# A nanobody against a Penicillium DUF427 protein

The binder covers a short strand and the neighbouring loops of a DUF427 domain-containing protein from Penicillium, a surface that mixes exposed backbone with charged and hydrophobic side chains. All structures and binding effects here are computed, and none is measured in a laboratory.

Target sequence: MPRALAKIGNRIIAETATWKIVEHNVYFPRSAIIDDSILQGSDQSTFCSWKGYASYWHLKVDGRTLENAAWYYRDPYDAAADIKDHVAFYKDSVQIIQES

Starting nanobody: QVQLVESGGGLVQAGGSLRLSCAVSGRTSSINSVGWFRQAPGKEREFVATILLADGFTLYADSVKGRFTISRDTAKNMVFLQMNSLKIEDTALYYCAVRVNAKNTISRLPPAYDYWGQGTQVTVSS

Predicted complex (target, then binder):
Amino acid sequence: MPRALAKIGNRIIAETATWKIVEHNVYFPRSAIIDDSILQGSDQSTFCSWKGYASYWHLKVDGRTLENAAWYYRDPYDAAADIKDHVAFYKDSVQIIQES
Amino acid sequence: QVQLVESGGGLVQAGGSLRLSCAVSGRTSSINSVGWFRQAPGKEREFVATILLADGFTLYADSVKGRFTISRDTAKNMVFLQMNSLKIEDTALYYCAVRVNAKNTISRLPPAYDYWGQGTQVTVSS
Repeated sequence: MPRALAKIGNRIIAETATWKIVEHNVYFPRSAIIDDSILQGSDQSTFCSWKGYASYWHLKVDGRTLENAAWYYRDPYDAAADIKDHVAFYKDSVQIIQES
Repeated sequence: QVQLVESGGGLVQAGGSLRLSCAVSGRTSSINSVGWFRQAPGKEREFVATILLADGFTLYADSVKGRFTISRDTAKNMVFLQMNSLKIEDTALYYCAVRVNAKNTISRLPPAYDYWGQGTQVTVSS
């Protein structure tokens, strides 16, 4: 059964049977976030010439805050429309597991 | 006021190991996290590893996972970076950095860190 998982320590924070891969990053549907209370808005923003402006989340998990550990595109350009509001995670902060 | 002294750098053959130390002194009760960063000539300073002092939670750059280990000795106010299976691309000036006055918050980004050491050179030869 295909699944993508995101973990911090032993905690699974996202899980989905359907995901996108763009530039080697797994993009989780926004609904795949198991507990929305972990997401804290960040002032960080970056620009990609074909995807648009990325917004960022801090992740609050198990009494810790991982700053700017996730990103998403609120209003992507047309070429990246299929990842609108999908959440991707930095692998140095979040373990990404793909199961088949 | 926090002072940092790095040590343990040097020349090593590819595949070898080094252990870096960061001695932390001054107002150590305010320290939230200690990180290791590195800078190769002509490149931006990049994240290597960081540790939360309260509970030992760690983050590693993807490029060093499985090869580098950050650890702490809270009684001695020391933080270490054990570097195994060194590669030529690990050659850089390695910095210890401290973040103070944060509440259980960890970051991979250099601007989050308040105090920086002078750096210790690691050179990996083929």

Numbering runs sequentially along each chain, without an antibody scheme. Every replacement is in the binder, and each mutant is built on and compared with the current lead, initially the starting nanobody.

## CDR2 and CDR3 side chains

In CDR3, R108 hydrogen-bonds to the backbone of target E67 and N68, rests on Y90 and forms a salt bridge with D92. Should we keep or cut R108->N?

Result: Cut; predicted binding worsens greatly. No reliable pose emerges. Asparagine is probably too short to span this site.

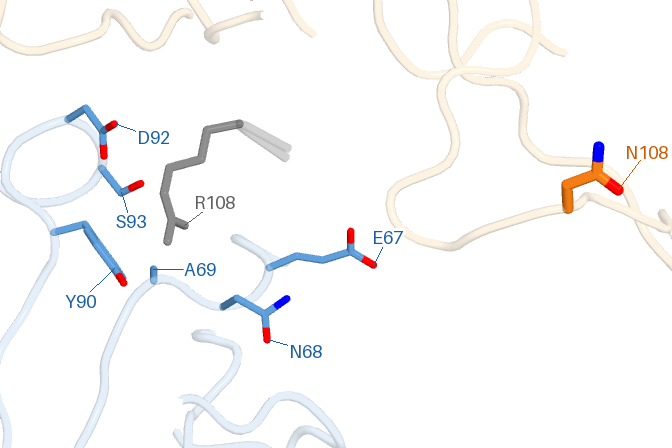
R108->N overlaid on the lead's pose near target Y90 and D92, with the old side chain gray, the new one orange and target residues blue. Only one of the repeated predictions is pictured each time, with dashes for its possible hydrogen bonds; some don't hold up in repeat predictions, and the text doesn't count them.

D55 in CDR2 forms a salt bridge with target R64, while N104 in CDR3 hydrogen-bonds to the backbone of target G63 and T65. Is D55->S with N104->L beneficial, detrimental or neutral?

Result: Strongly detrimental, by prediction. The binder has no dependable placement. Two polar side-chain interactions are given up together, so neither can be singled out.

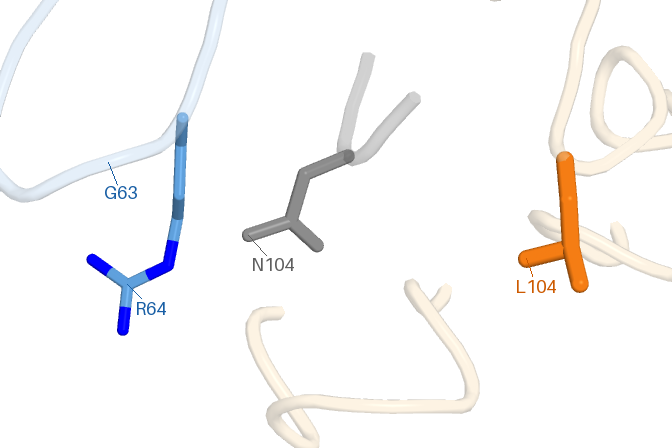
N104->L overlaid on the lead's pose beside target G63 and R64.

F57 in CDR2 lies against target R64. Does F57->E reduce affinity?

Result: Yes, predicted affinity falls sharply, and the pose becomes uncertain. Glutamate could pair with arginine, but a flat, nonpolar face apparently suits this spot better.

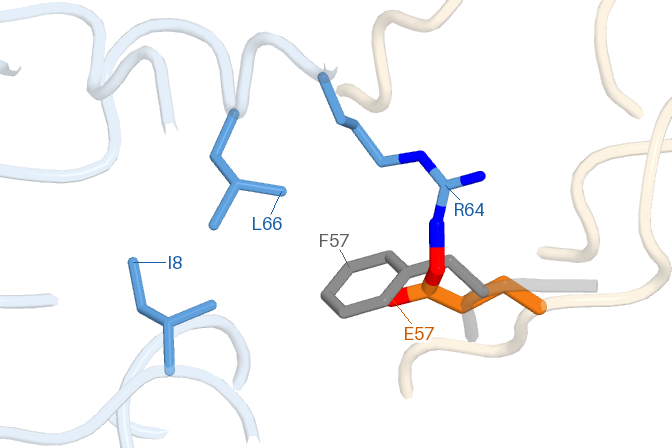
F57->E with target I8, R64 and L66.

D55 supplies the charge partner for target R64. Would ordering D55->Y give a better binder?

Result: No, a much worse one is expected. No convincing complex forms, suggesting that a bulky neutral ring cannot substitute for the short acid.

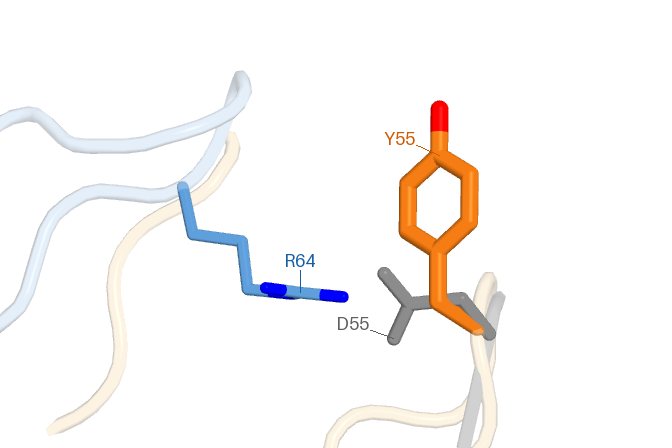
D55->Y overlaid on the lead's pose beside target R64.

## The target strand and adjoining loop

I106 in CDR3 pairs its backbone with target T65 and E67 and sets its side chain against L66. Should we keep or cut I106->V?

Result: Cut; computed binding worsens. The binder shifts, and V106 makes no lasting contact. The extra carbon of isoleucine may help hold the paired backbones in place.

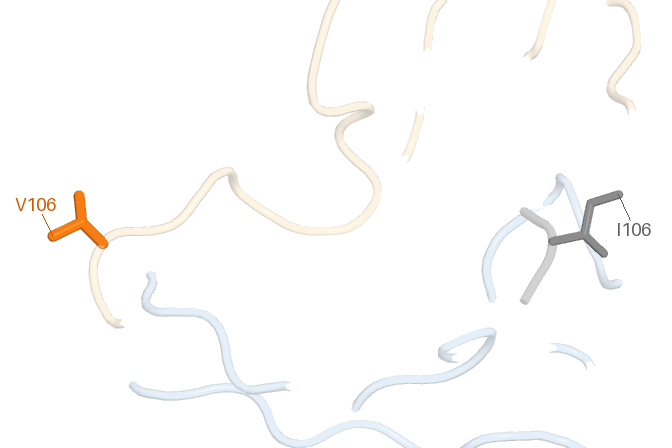
I106->V, with the earlier binder overlaid on the mutant's pose.

F57 leans on target R64, and A112 in CDR3 only grazes target E67. Which label fits F57->M with A112->R: beneficial, detrimental or neutral?

Result: Detrimental, as modelled. In an altered pose, M57 still meets target R64, and R112 hydrogen-bonds through its backbone to target Y90. Either replacement could cause the decline.

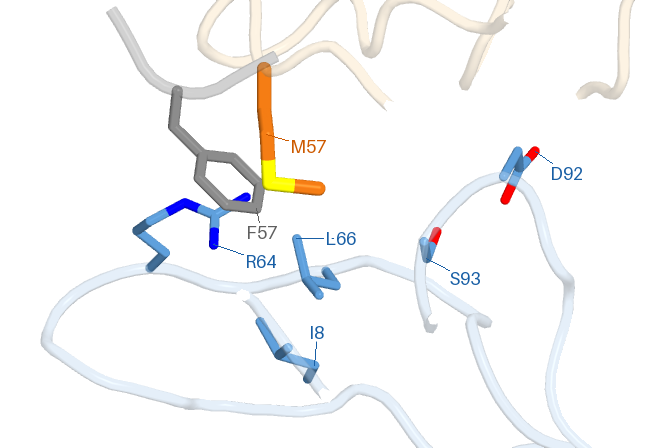
F57->M with target I8, R64 and L66.

D55 and the CDR3 residue R99 form salt bridges with target R64 and E67, respectively. Does D55->E with R99->N reduce affinity?

Result: Yes, predicted affinity drops steeply, with no trustworthy pose. Glutamate keeps the charge but adds length, while asparagine loses the charge; their effects cannot be separated.

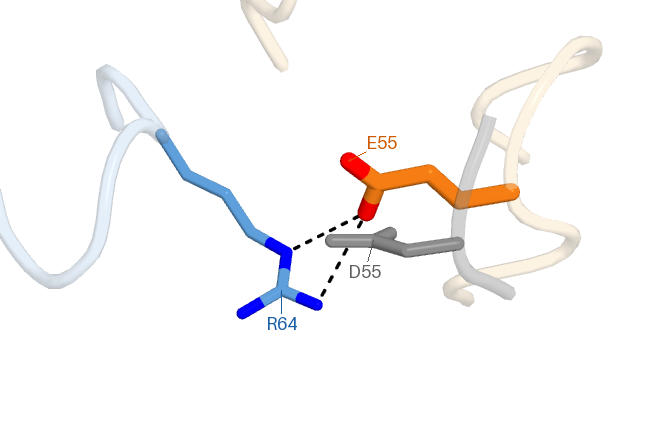
D55->E beside target R64.

N104 bonds to target G63 and T65, and R108 reaches target E67, N68, Y90 and D92. Would ordering N104->G with R108->I give a better binder?

Result: No, the prediction is a worse one. G104 keeps only the backbone bond to target T65, and binder T105 loses contact with that residue. I108 touches target Y90 and D92 without polar bonds. Either loss of hydrogen bonding may matter.

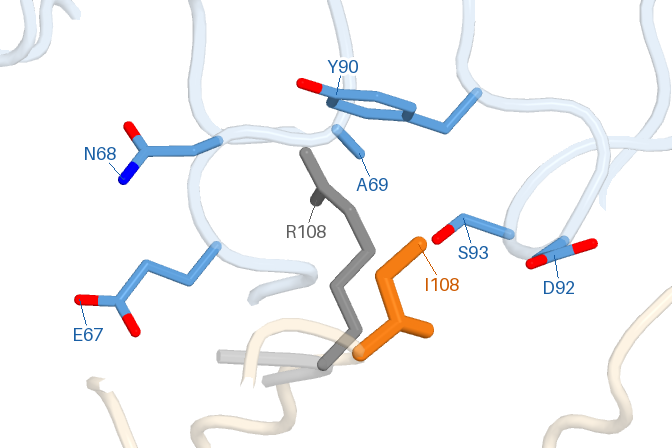
R108->I among target N68, Y90 and D92.

R108 links the target backbone at E67 and N68 to the loop carrying Y90 and D92. Should we keep or cut R108->G?

Result: Cut; modelled binding weakens. The pose changes and G108 holds no stable contact, plausibly because no side chain remains to bridge the gap.

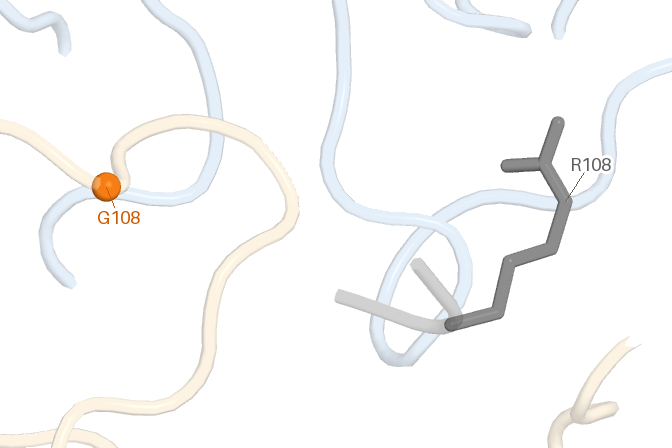
R108->G, with the earlier binder overlaid on the mutant's pose.

F57 covers target R64, while R108 engages target E67, N68, Y90 and D92. Is F57->W with R108->Y beneficial, detrimental or neutral?

Result: Detrimental, by prediction. W57 spreads across target I8, R64 and L66. Y108 touches target N68 and Y90 and bonds to the N68 backbone, but makes no salt bridge. Binder N104 loses its bond to target G63, and binder I106 its packing against L66, so the larger rings may disturb neighbouring contacts.

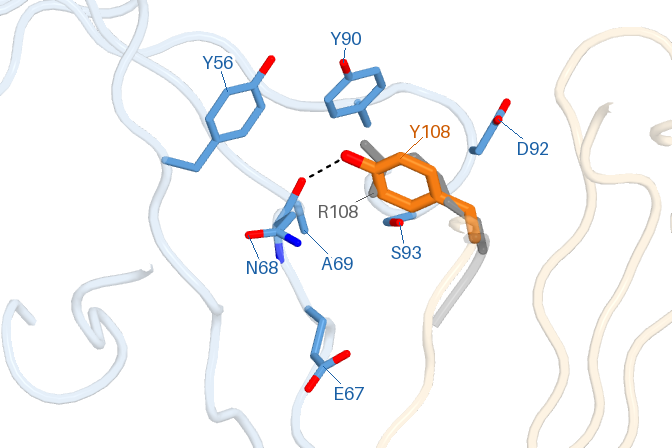
R108->Y among target N68, Y90 and D92.

## Around target E67 and N68

L109 in CDR3 just brushes target N68. Does L109->Q reduce affinity?

Result: No, predicted affinity increases, and this mutant becomes the current lead. Q109 rests against target N68 and hydrogen-bonds to both it and Q44. Binder R108 also gains packing on target D92 and a bond to S93. An amide likely suits these polar neighbours better than leucine does.

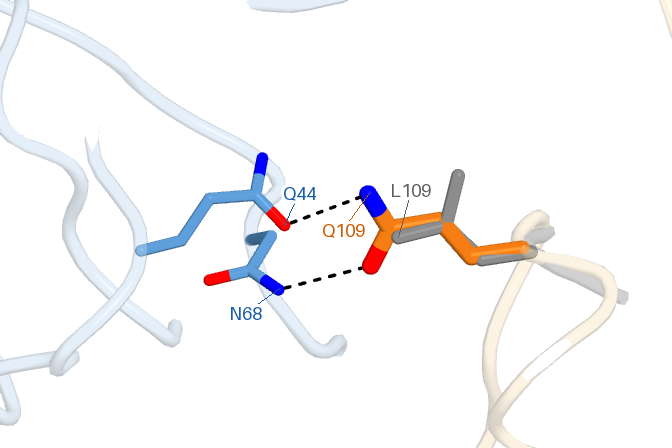
L109->Q with target Q44 and N68.

R99 pairs its charge with target E67. Would ordering R99->F give a better binder?

Result: No, a worse one is expected. F99 finds no consistent partner. Binder S107 gains a bond to target E67 and R108 a salt bridge with D92, while T105 loses E67 and R108 loses S93. The rearrangement apparently cannot make up for the missing charge pair.

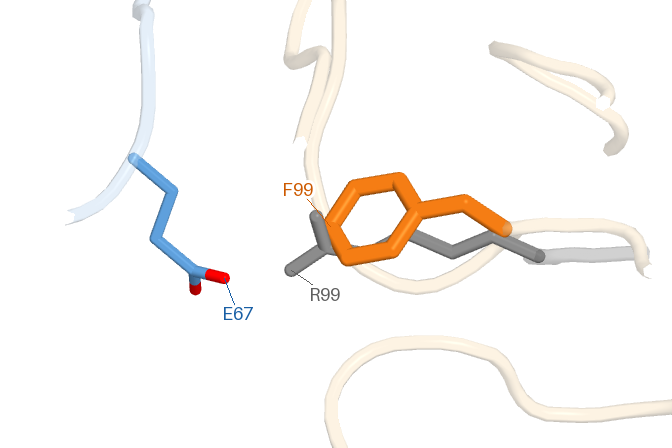
R99->F beside target E67.

R108 now bonds to target S93 and the N68 backbone and lies against Y90 and D92. Should we keep or cut R108->F?

Result: Cut; computed binding worsens greatly. F108 touches target A69, Y90 and S93 but makes no hydrogen bonds. Binder S107 loses contact with target E67, and Q109 its bond to Q44. Packing alone seems insufficient here.

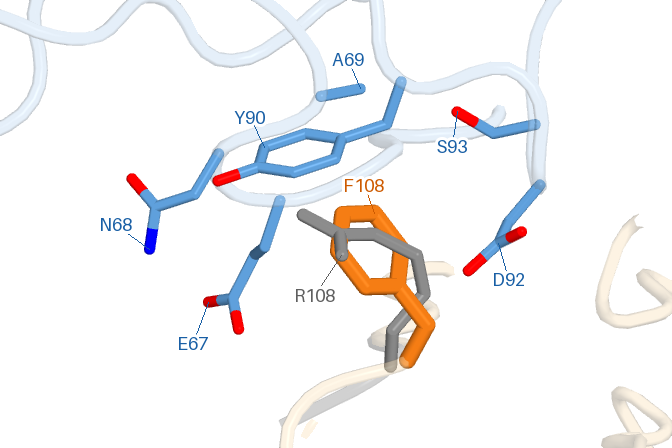
R108->F among target A69, Y90 and S93.

## The R64 patch, framework and CDR3

L52 in CDR2 presses on target R64, and R99 pairs with target E67. Is L52->A with R99->I beneficial, detrimental or neutral?

Result: Strongly detrimental, as modelled, with no credible pose. Reduced packing and a lost charge could both contribute.

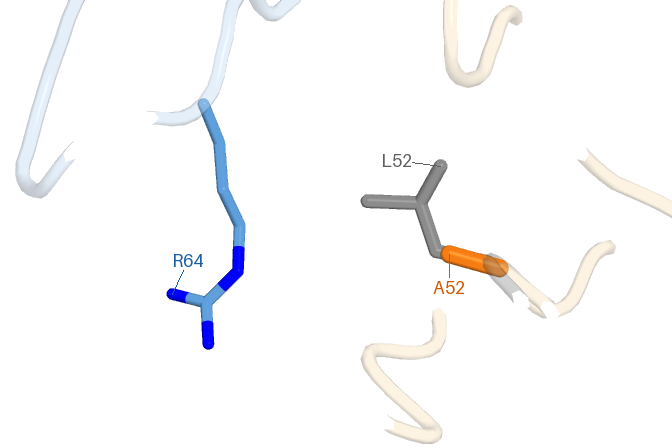
L52->A overlaid on the lead's pose beside target R64.

F57 still sits against target R64. Does F57->E reduce affinity now that the lead carries Q109?

Result: Yes, predicted affinity again falls sharply and the placement is unreliable. The added CDR3 bonds do not appear to offset losing the ring.

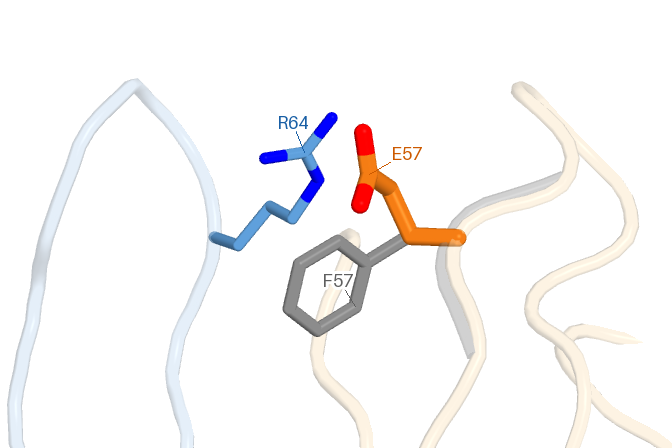
F57->E overlaid on the lead's pose beside target R64.

L59 in CDR2 skims target D92 and S93, and S107 in CDR3 touches target E67. Would ordering L59->F with S107->A give a better binder?

Result: No, an equivalent one is predicted, so the lead stands. In a different pose, F59 meets target D92, while A107 is left with only a faint contact. The gain and loss may cancel.

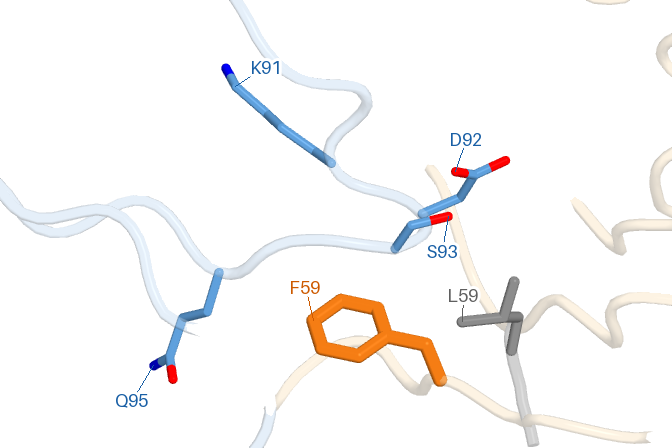
L59->F near target D92 and S93.

In CDR3, T105 lies against target T65 and E67, while P111 has no persistent target contact. Should we keep or cut T105->V with P111->K?

Result: Keep; predicted binding improves, making this the current lead. V105 preserves the packing and K111 hydrogen-bonds to target Q44, although binder R108 loses its packing on target D92 and its bond to S93. The new bond may help, but neither replacement is tested alone.

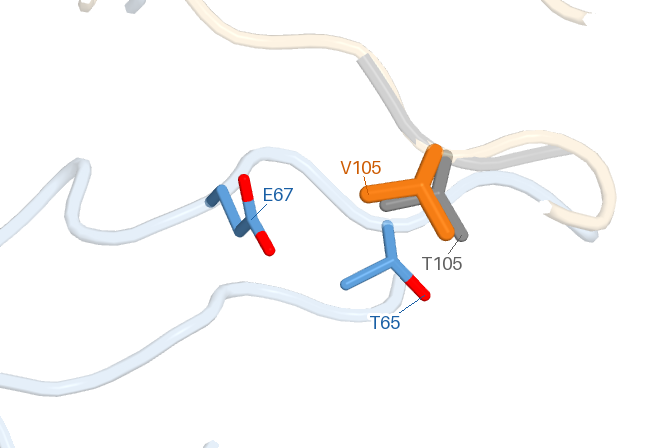
T105->V with target T65 and E67.

R108 now simply rests on target Y90. Is R108->K beneficial, detrimental or neutral?

Result: Strongly detrimental, by prediction. Yet K108 touches target Y90 and D92 and forms a salt bridge with the latter. The contacts do not explain this outcome.

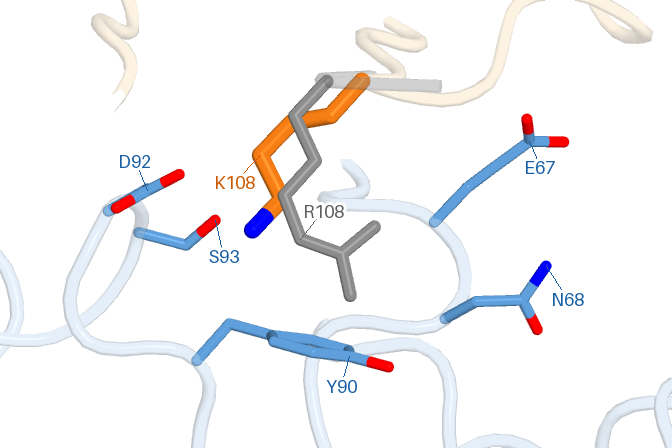
R108->K near target Y90 and D92.

## The whole interface

The best design carries T105->V, L109->Q and P111->K. It is predicted to bind better than the starting nanobody, with moderate confidence in its interface.

Final nanobody: QVQLVESGGGLVQAGGSLRLSCAVSGRTSSINSVGWFRQAPGKEREFVATILLADGFTLYADSVKGRFTISRDTAKNMVFLQMNSLKIEDTALYYCAVRVNAKNVISRQPKAYDYWGQGTQVTVSS

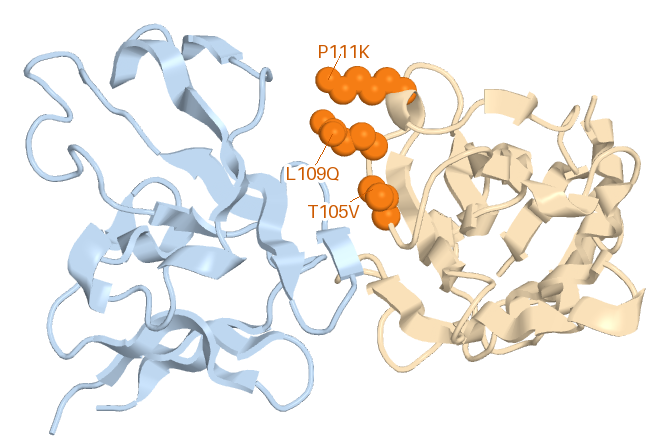
The final complex, with the target pale blue, the binder pale orange and the changed side chains as orange spheres.

The predictions favor a CDR3 whose backbone pairs with target T65 and E67 through binder positions 104 and 106, with isoleucine at 106 covering target L66. They favor arginine at 99 opposite target E67, and arginine specifically at 108 against target Y90. Around target R64, they favor the short acid D55 and the nonpolar F57, alongside L52, which is never changed alone.

The predicted gains lie near target Q44 and N68, where glutamine at binder position 109 adds hydrogen bonds and lysine at 111 may help too. On this evidence, avoid an acid at 57, an aromatic ring at 55 or 99, a shorter side chain at 106, and replacing R108, even with another positive charge.